A phenylalanine in one of the target's helices sits at the edge of this site, next to a patch of leucines that stretches across to a short strand. The target is a PqqD family protein from an unclassified Raineyella, possibly just one domain of it, and the binder is a 115-residue nanobody. Every structure and binding outcome here is a computational prediction, not a measurement.

Target sequence: MTTTQPRRVTRVEPVDRLELDDGVLLLYDRTVIRLTDLGRAVVEMCEQPLTEAEIAERLAAEFGEPPEGGLLEATHRLVEDLLSGDVLRRAEGRR

Starting nanobody: EVQLVESGGGLVQTGDSLRLSCAASGSLSDYPLVAWFRQAPGKQRELVARVLGETTKYYADFAKVRFTISRDTAKQTVYLQMSSLRPEDTAVYYCAVINAFDTYWGQGTQVTVSS

The two are predicted to dock like this:
């Protein structure tokens, strides 16, 4: 229980998407989810499974100068929100 | 839902400094991205500065030298320190906090810079 592998997350593929001025709409079978540009950035990079550390690194590159304190914590919160919104899912070990 | 209250605006003269504050009704740790925008009369709202996490910062070109954004996680507050103010900085300044799904805006604070 105390030994864990880095968790990976990947996006849940929508049926369609619509670009907005400051984000995106993702269309799923029975729901529409609006993401900000911040949410969109994370979902777009998660085309393949990534760890939170990999996501944080890419966010820093996209959103400004190299990261300092707090980025990993901020990334974790973003990922947890997106998981709870069903736009990301945890990747299984074989996938 | 978070509420944002801006303060620190006012009427100042060219060359003056102002510090804008944005107090949040809840934890700013729930909002990885915070930003200041401004809107002058008849103009589109434009980004002034943003910070991701606590230290990854971005500034619009007009702000790079004269303005500094910061956030104080302990006080749930975002700041914009403005110096060497010019008449073209006259605008309503808006604080925003952003997560993956939502953007919350303050009501804005007026900054007027007289020549």
């Amino acid at each position: 229980m105390t030994t864990t592998q880095p968790r990976r997350v990947t996006r849940v593929e929508p049926v369609d998407r619509l670009e907005l001025d400051d984000g995106v709409l993702l269309l799923y079978d029975r729901t529409v989810i609006r993401l900000t540009d911040l949410g969109r950035a994370v979902v777009e990079m998660c085309e393949q499974p990534l760890t939170e550390a990999e996501i944080a690194e890419r966010l820093a590159a996209e959103f400004g100068e190299p990261p300092e304190g707090g980025l990993l914590e901020a990334t974790h919160r973003l990922v947890e929100d997106l998981l709870s919104g069903d736009v990301l899912r945890r990747a299984e070990g074989r996938r | 839902e978070v509420q944002l209250v801006e303060s620190g605006g006012g009427l100042v003269q060219t060359g003056d400094s102002l510090r804008l504050s944005c107090a949040a009704s809840g934890s700013l740790s729930d909002y990885p991205l915070v930003a200041w925008f401004r809107q002058a009369p008849g103009k589109q709202r434009e980004l002034v500065a943003r910070v991701l996490g606590e230290t990854t910062k971005y500034y619009a070109d007009f702000a790079k030298v004269r303005f500094t954004i910061s956030r104080d996680t302990a006080k749930q507050t975002v700041y914009l320190q403005m110096s060497s103010l010019r008449p073209e900085d006259t605008a309503v300044y808006y604080c925003a906090v952003i997560n993956a799904f939502d953007t919350y805006w303050g009501q804005g604070t007026q900054v007027t810079v007289s020549s």

Residues are numbered sequentially along each chain, not by an antibody scheme. In the starting model, the nanobody's CDR1 loop lies against the target's Leu38, Phe63, Arg77 and Leu78. CDR2 covers the area around Phe63 and Leu71, and CDR3 runs along the strand from Ile33 to Thr36. Each round changes the running best and is compared with it.

## Round 1: position 101

The change is Phe101 to Tyr, in CDR3. The binder's phenylalanine rests against the target's Ile33, Leu35, Asp81 and Leu82. What the change does to predicted binding is weaken it greatly.

The variant has no reliable modelled placement, so there are no new contacts to read. Fitting a hydroxyl into mostly nonpolar surroundings may be awkward in this version of the binder, but that is only an inference.

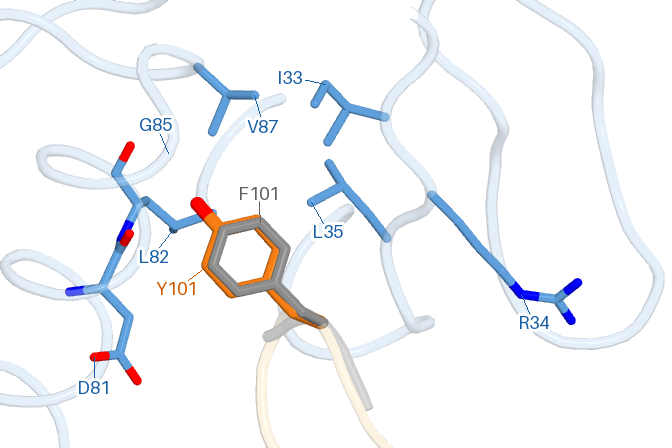
Phe101 to Tyr, laid onto the earlier pose near Ile33, Leu35, Asp81 and Leu82, with the old side chain gray, the new one orange and target residues blue. Throughout, dashed lines are the polar contacts of just the one model drawn; the text goes by what most predictions agree on, which may be fewer bonds.

## Round 2: positions 50 and 101

Arg50 to Ser, in CDR2, comes together with Phe101 to Tyr. The arginine lies against the target's Phe63, and the phenylalanine has the contacts just described. Set against the running best, the pair is predicted to underperform.

Again the complex cannot be placed with confidence. Serine is probably too short to cover Phe63, but the tyrosine alone already does badly, so the loss cannot be pinned on position 50.

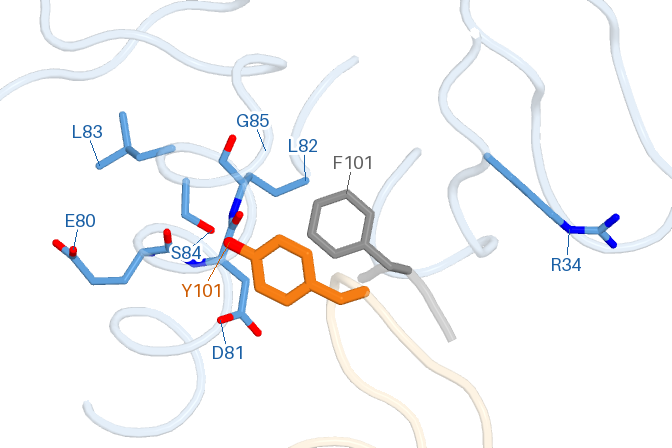
Phe101 to Tyr from this pair, overlaid on the earlier pose near the target's Asp81, Leu82 and Gly85.

## Round 3: position 100

Ala100 to Pro alters CDR3. The alanine touches the target's Leu82, and its backbone forms hydrogen bonds with Thr36, including a main-chain pairing. Binding-wise, the proline variant is predicted to be severely impaired.

No dependable pose emerges. Proline adds bulk and restricts the backbone, which may be hard for this loop to absorb so close to the target.

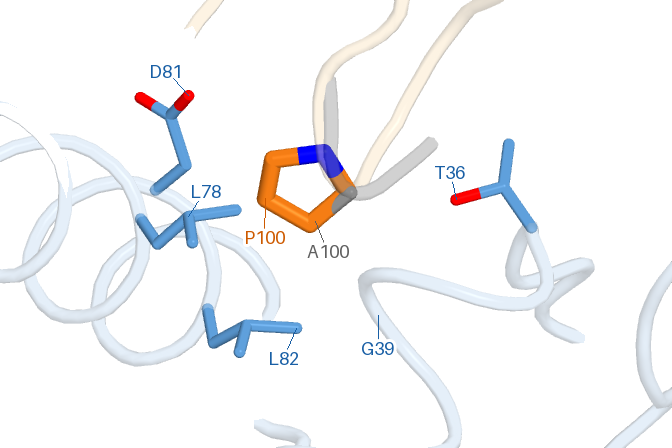
Ala100 to Pro, overlaid on the earlier pose beside the target's Thr36, Leu78 and Leu82.

## Round 4: position 100

Ala100 to Thr replaces the same small residue, with its bonds to the target's Thr36 and its contact with Leu82. The computed verdict is a large loss.

This variant also lacks a trustworthy pose. Threonine branches right next to the backbone and carries a hydroxyl, so it plausibly crowds a spot that a methyl group fits easily.

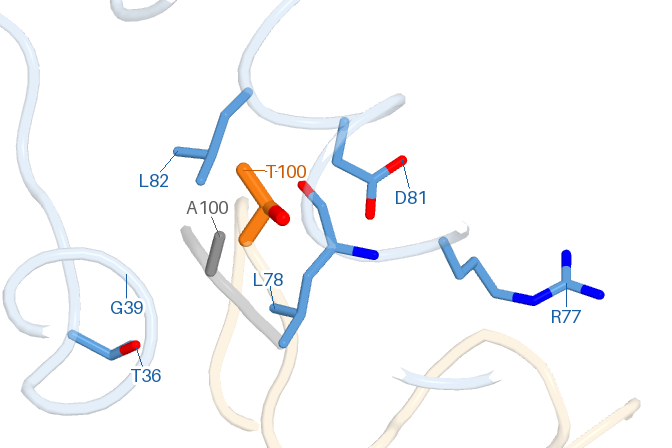
Ala100 to Thr, overlaid on the earlier pose near the target's Thr36, Asp81 and Leu82.

## Round 5: position 52

Leu52 to Phe is in CDR2, where the leucine nestles among the target's Leu59, Phe63 and Leu71. The change leaves predicted binding about as it is.

The new ring keeps Leu59 and Leu71, reaches Leu38 and Ala74, and gives up Phe63. Trading one set of hydrophobic contacts for another seems to bring no net benefit, and the starting design remains the running best.

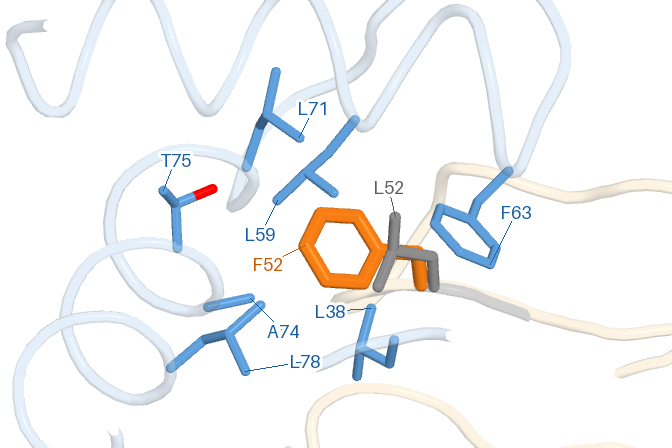
Leu52 to Phe among the target's Leu38, Leu59, Phe63, Leu71 and Ala74.

## Round 6: position 30

Asp30 to Val is in CDR1, where the aspartate forms a salt bridge with the target's Arg77. In predicted binding, the variant outperforms the running best, and Val30 is carried forward.

The valine only grazes Arg77 and Asp81, so new packing does not explain the gain. Exposed salt bridges often contribute little, because water solvates both partners well. Removing a negative charge near the target's Asp81 may also help.

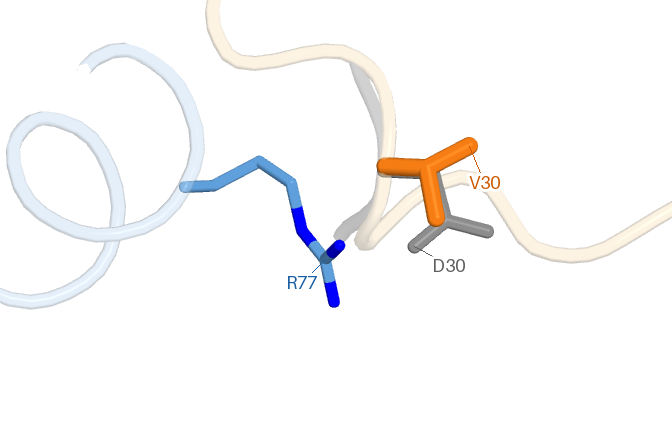
Asp30 to Val beside the target's Arg77.

## Round 7: position 100

Ala100 to Pro is now made in the design carrying Val30. The alanine still bonds to the target's Thr36 and touches Leu82. Predicted binding is sharply impaired.

As before, the model finds no convincing placement. The change in CDR1 apparently does nothing to help CDR3 accommodate the rigid ring.

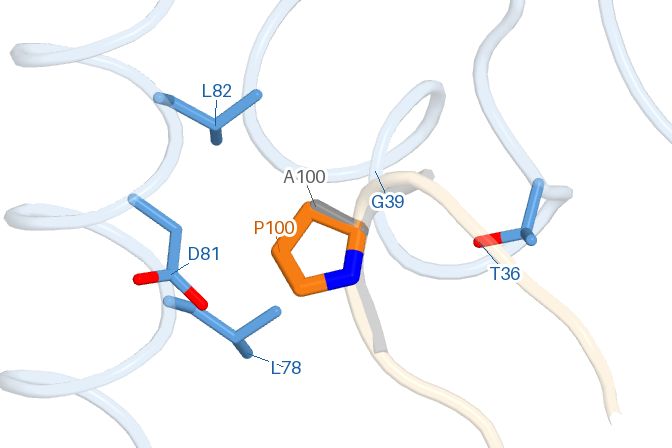
Ala100 to Pro, laid onto the earlier pose near the target's Thr36, Asp81 and Leu82.

## Round 8: positions 52 and 56

Leu52 to Ile and Thr56 to Asn both fall in CDR2. The leucine contacts the target's Leu59, Phe63 and Leu71, while the threonine now sits against Ala60 and Gly64. The predicted verdict is a gain, and both changes join the running best.

Ile52 keeps the leucine's partners, and Asn56 forms a hydrogen bond to the backbone of the target's Glu68. An amide side chain suits a loop with exposed backbone groups, so that bond is a plausible contributor. Neither change is tested alone, however, and the credit belongs to the pair.

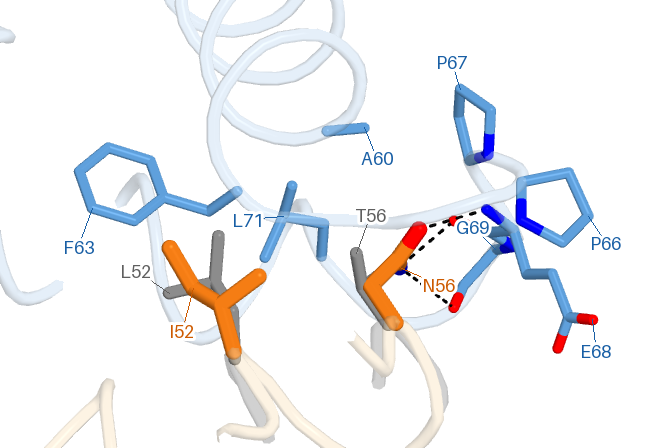
Thr56 to Asn and Leu52 to Ile near the target's Phe63, Pro66, Glu68 and Leu71.

## Round 9: position 57

Lys57 to Leu changes a CDR2 residue whose backbone hydrogen-bonds to the backbone of the target's Glu65. The effect on predicted binding is to weaken it, so the lysine stays.

Leu57 merely brushes Phe63, the bond to Glu65 is gone, and the binder's Ile52 loses touch with Leu59. Leucine has the same backbone groups as lysine, so the lost bond suggests that the loop shifts. A positive charge may also suit this glutamate-rich stretch of the target.

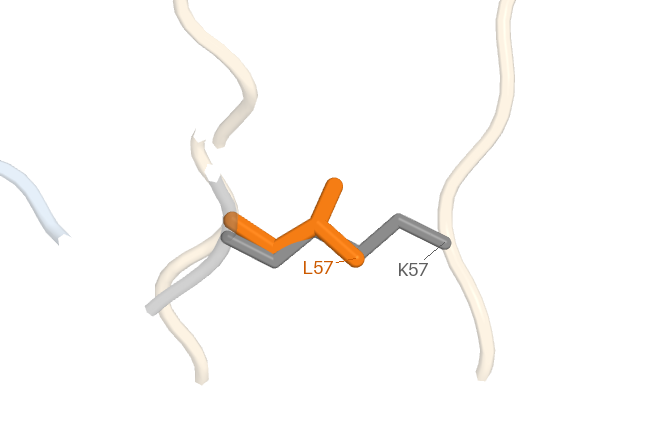
Lys57 to Leu, with no target residue close enough to be drawn.

## Round 10: position 50

Arg50 to Lys keeps the positive charge. At this stage the arginine lies on the target's Phe63 and hydrogen-bonds to the backbones of Glu62 and Phe63. The variant is predicted to outperform the running best by a wide margin, and Lys50 is kept.

Lysine still rests on Phe63 but makes neither hydrogen bond. The binder's Leu33 also loses Phe63, and Ile52 loses Leu59. These contacts do not explain the gain, though a slimmer charged tip might let the surfaces settle together more comfortably.

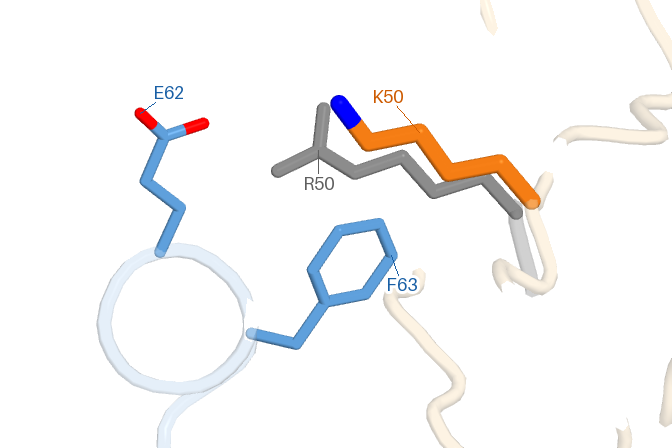
Arg50 to Lys beside the target's Glu62 and Phe63.

## Round 11: position 32

Pro32 to Ile is in CDR1, where the proline now sits against Ala74, Arg77 and Leu78 on a target helix. Binding-wise, the prediction is heavy impairment.

Isoleucine keeps Ala74 and Leu78 and exchanges Arg77 for Leu38, which seems too modest a difference to account for the result. Proline's compact ring may be holding CDR1 in a shape that fits the helix.

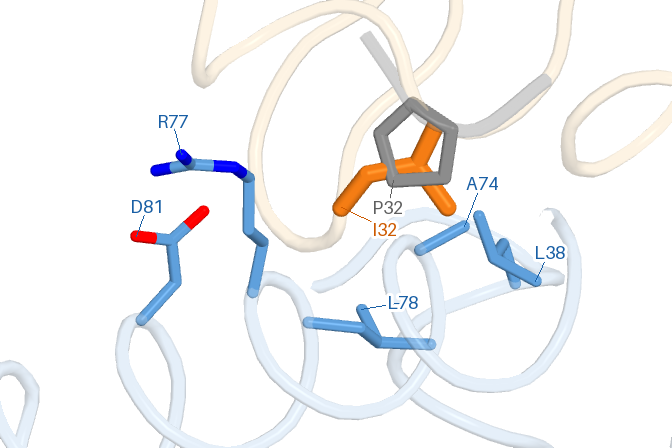
Pro32 to Ile near the target's Leu38, Ala74, Arg77 and Leu78.

## Round 12: position 101

Phe101 to Tyr returns, now in the design carrying Val30, Lys50, Ile52 and Asn56. The phenylalanine still contacts the target's Ile33, Leu35, Asp81 and Leu82. The computed verdict is neutral, and Phe101 stays.

Tyrosine keeps those partners and adds a hydrogen bond to the backbone of Asp81. Elsewhere, the binder's Ile52 regains Leu59, and its Glu54 contacts and hydrogen-bonds to Gly69. The new bonds may only repay the cost of taking polar groups out of water. The contrast with round 1 shows that a change's predicted effect depends on the rest of the binder.

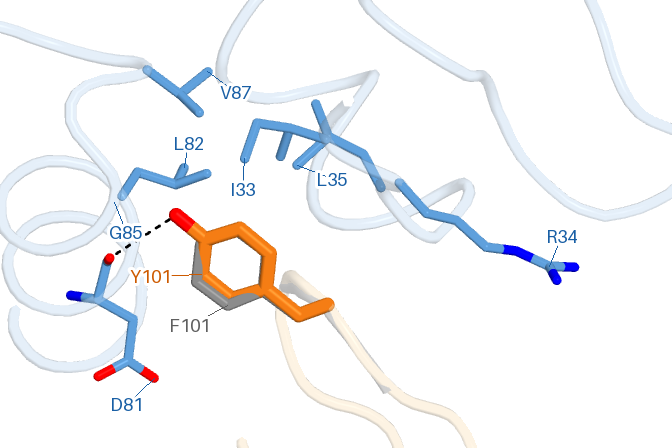
Phe101 to Tyr among the target's Ile33, Leu35, Asp81 and Leu82.

## Round 13: positions 101 and 102

Phe101 to Tyr is paired with Asp102 to Tyr. The phenylalanine has its usual partners, while the aspartate makes only glancing contact with the target's Thr36. Predicted binding stays about where it is, and neither change is kept.

Tyr101 again retains the ring contacts and bonds to the backbone of Asp81. Tyr102 hardly reaches Thr36, so its large ring probably finds little target surface to cover.

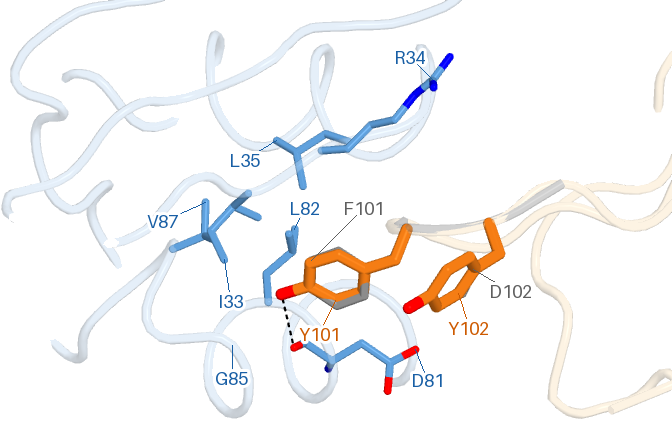
Phe101 to Tyr and Asp102 to Tyr, with the target's Ile33, Leu35, Asp81 and Leu82.

## Round 14: positions 100 and 101

Ala100 to Pro is combined with Phe101 to Tyr. Between them, the original residues bond to the target's Thr36 and contact Ile33, Leu35, Asp81 and Leu82. The pair is predicted to fall far short of the running best.

No reliable pose is found. Since tyrosine alone is tolerated in this design, suspicion falls on the proline or on the combination.

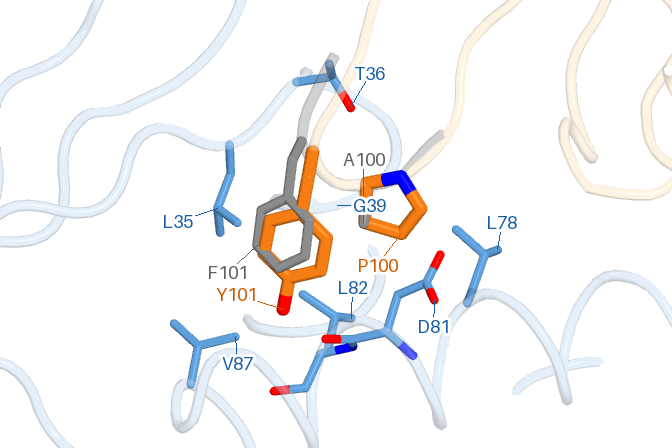
Ala100 to Pro and Phe101 to Tyr, overlaid on the earlier pose near the target's Leu35, Thr36 and Leu82.

## Round 15: positions 100 and 102

Ala100 to Pro now comes with Asp102 to Glu. The alanine bonds to the target's Thr36 and touches Leu82, and the aspartate just skims Thr36. Predicted binding is essentially unchanged, so the running best stands.

Pro100 preserves the hydrogen bonds to Thr36, presumably through its carbonyl since proline has no backbone NH, and contacts Leu78, Asp81 and Leu82. Glu102 stays peripheral. The binder's Ser29 regains a backbone hydrogen bond to Arg77 and Ile52 regains Leu59, while Pro32 loses Ala74 and Arg77.

Proline can therefore fit in some settings. The contacts do not reveal why it fits here, and the glutamate's role is not isolated.

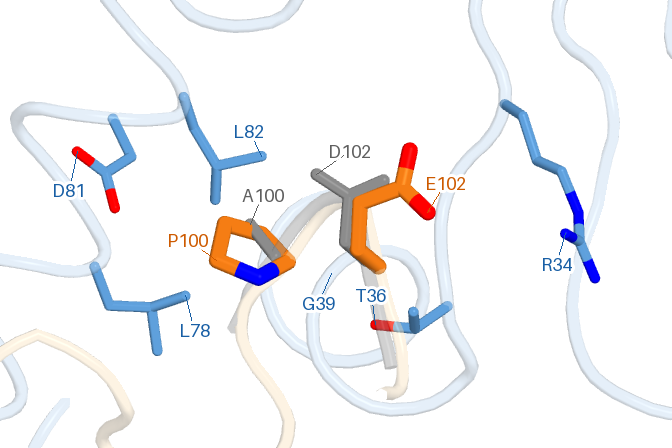
Ala100 to Pro and Asp102 to Glu near the target's Thr36, Leu78, Asp81 and Leu82.

## Round 16: position 50

Lys50 to Ile replaces the CDR2 residue lying on the target's Phe63. The predicted verdict is a large loss.

The variant cannot be confidently positioned. Although isoleucine is hydrophobic, it is short, branched and uncharged. The position seems to prefer a long chain that can lie across the ring and end in a positive charge near the target's Glu62.

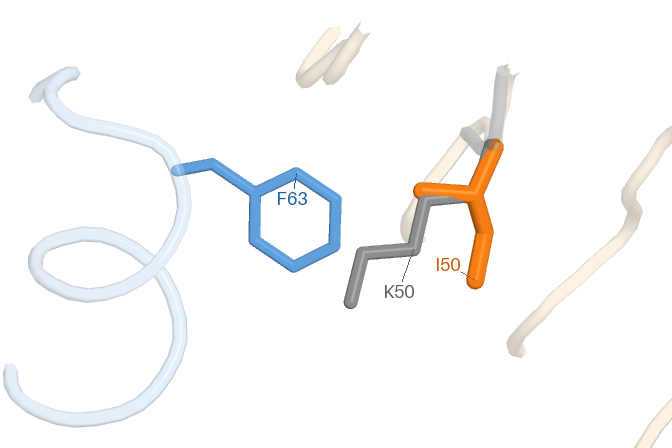
Lys50 to Ile, overlaid on the earlier pose beside the target's Phe63.

## What the target wants

The best design overall is the one from round 10, carrying Asp30 to Val, Arg50 to Lys, Leu52 to Ile and Thr56 to Asn. Its predicted binding is far better than the starting nanobody's, and its interface is modelled with confidence.

Final nanobody: EVQLVESGGGLVQTGDSLRLSCAASGSLSVYPLVAWFRQAPGKQRELVAKVIGETNKYYADFAKVRFTISRDTAKQTVYLQMSSLRPEDTAVYYCAVINAFDTYWGQGTQVTVSS

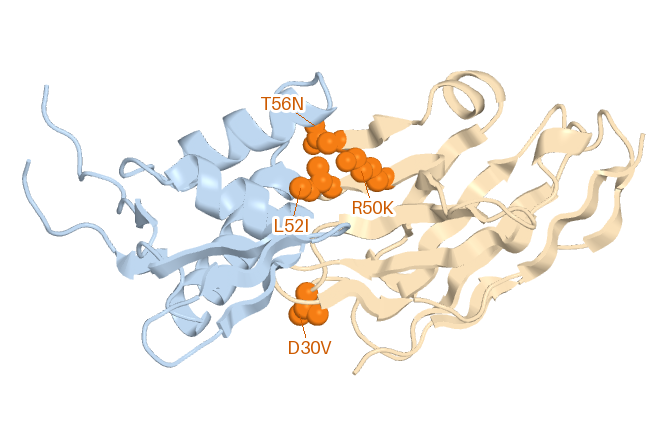
The final complex, with the target pale blue, the binder pale orange and the side chains that differ from the start as orange spheres.

The predictions favor a CDR3 that grips the target's Thr36 through the backbones of Asn99 and Ala100, with Ile98 against Thr36 and Leu38. Alanine is the safest choice at position 100. Position 101 suits an aromatic ring against Ile33, Leu35, Asp81 and Leu82, with phenylalanine more dependable than tyrosine.

Around the target's Phe63, the models gather the binder's Lys50, Ile52, Asn56 and Tyr58. They favor lysine at 50 and a hydrophobic residue at 52, with no need for a larger ring. Asparagine at 56, favored together with Ile52, bonds to the target's loop backbone, at Pro66 in the final model. In CDR1, the preferred arrangement has Pro32 against the helix bearing Leu78, Leu33 against the target's Leu38, and valine rather than aspartate at 30.

The predictions argue against isoleucine at 32 or 50, leucine at 57, and threonine or, in most settings, proline at 100. Extra bulk at 102 shows no benefit, and an added hydrogen bond or salt bridge does not by itself promise stronger predicted binding.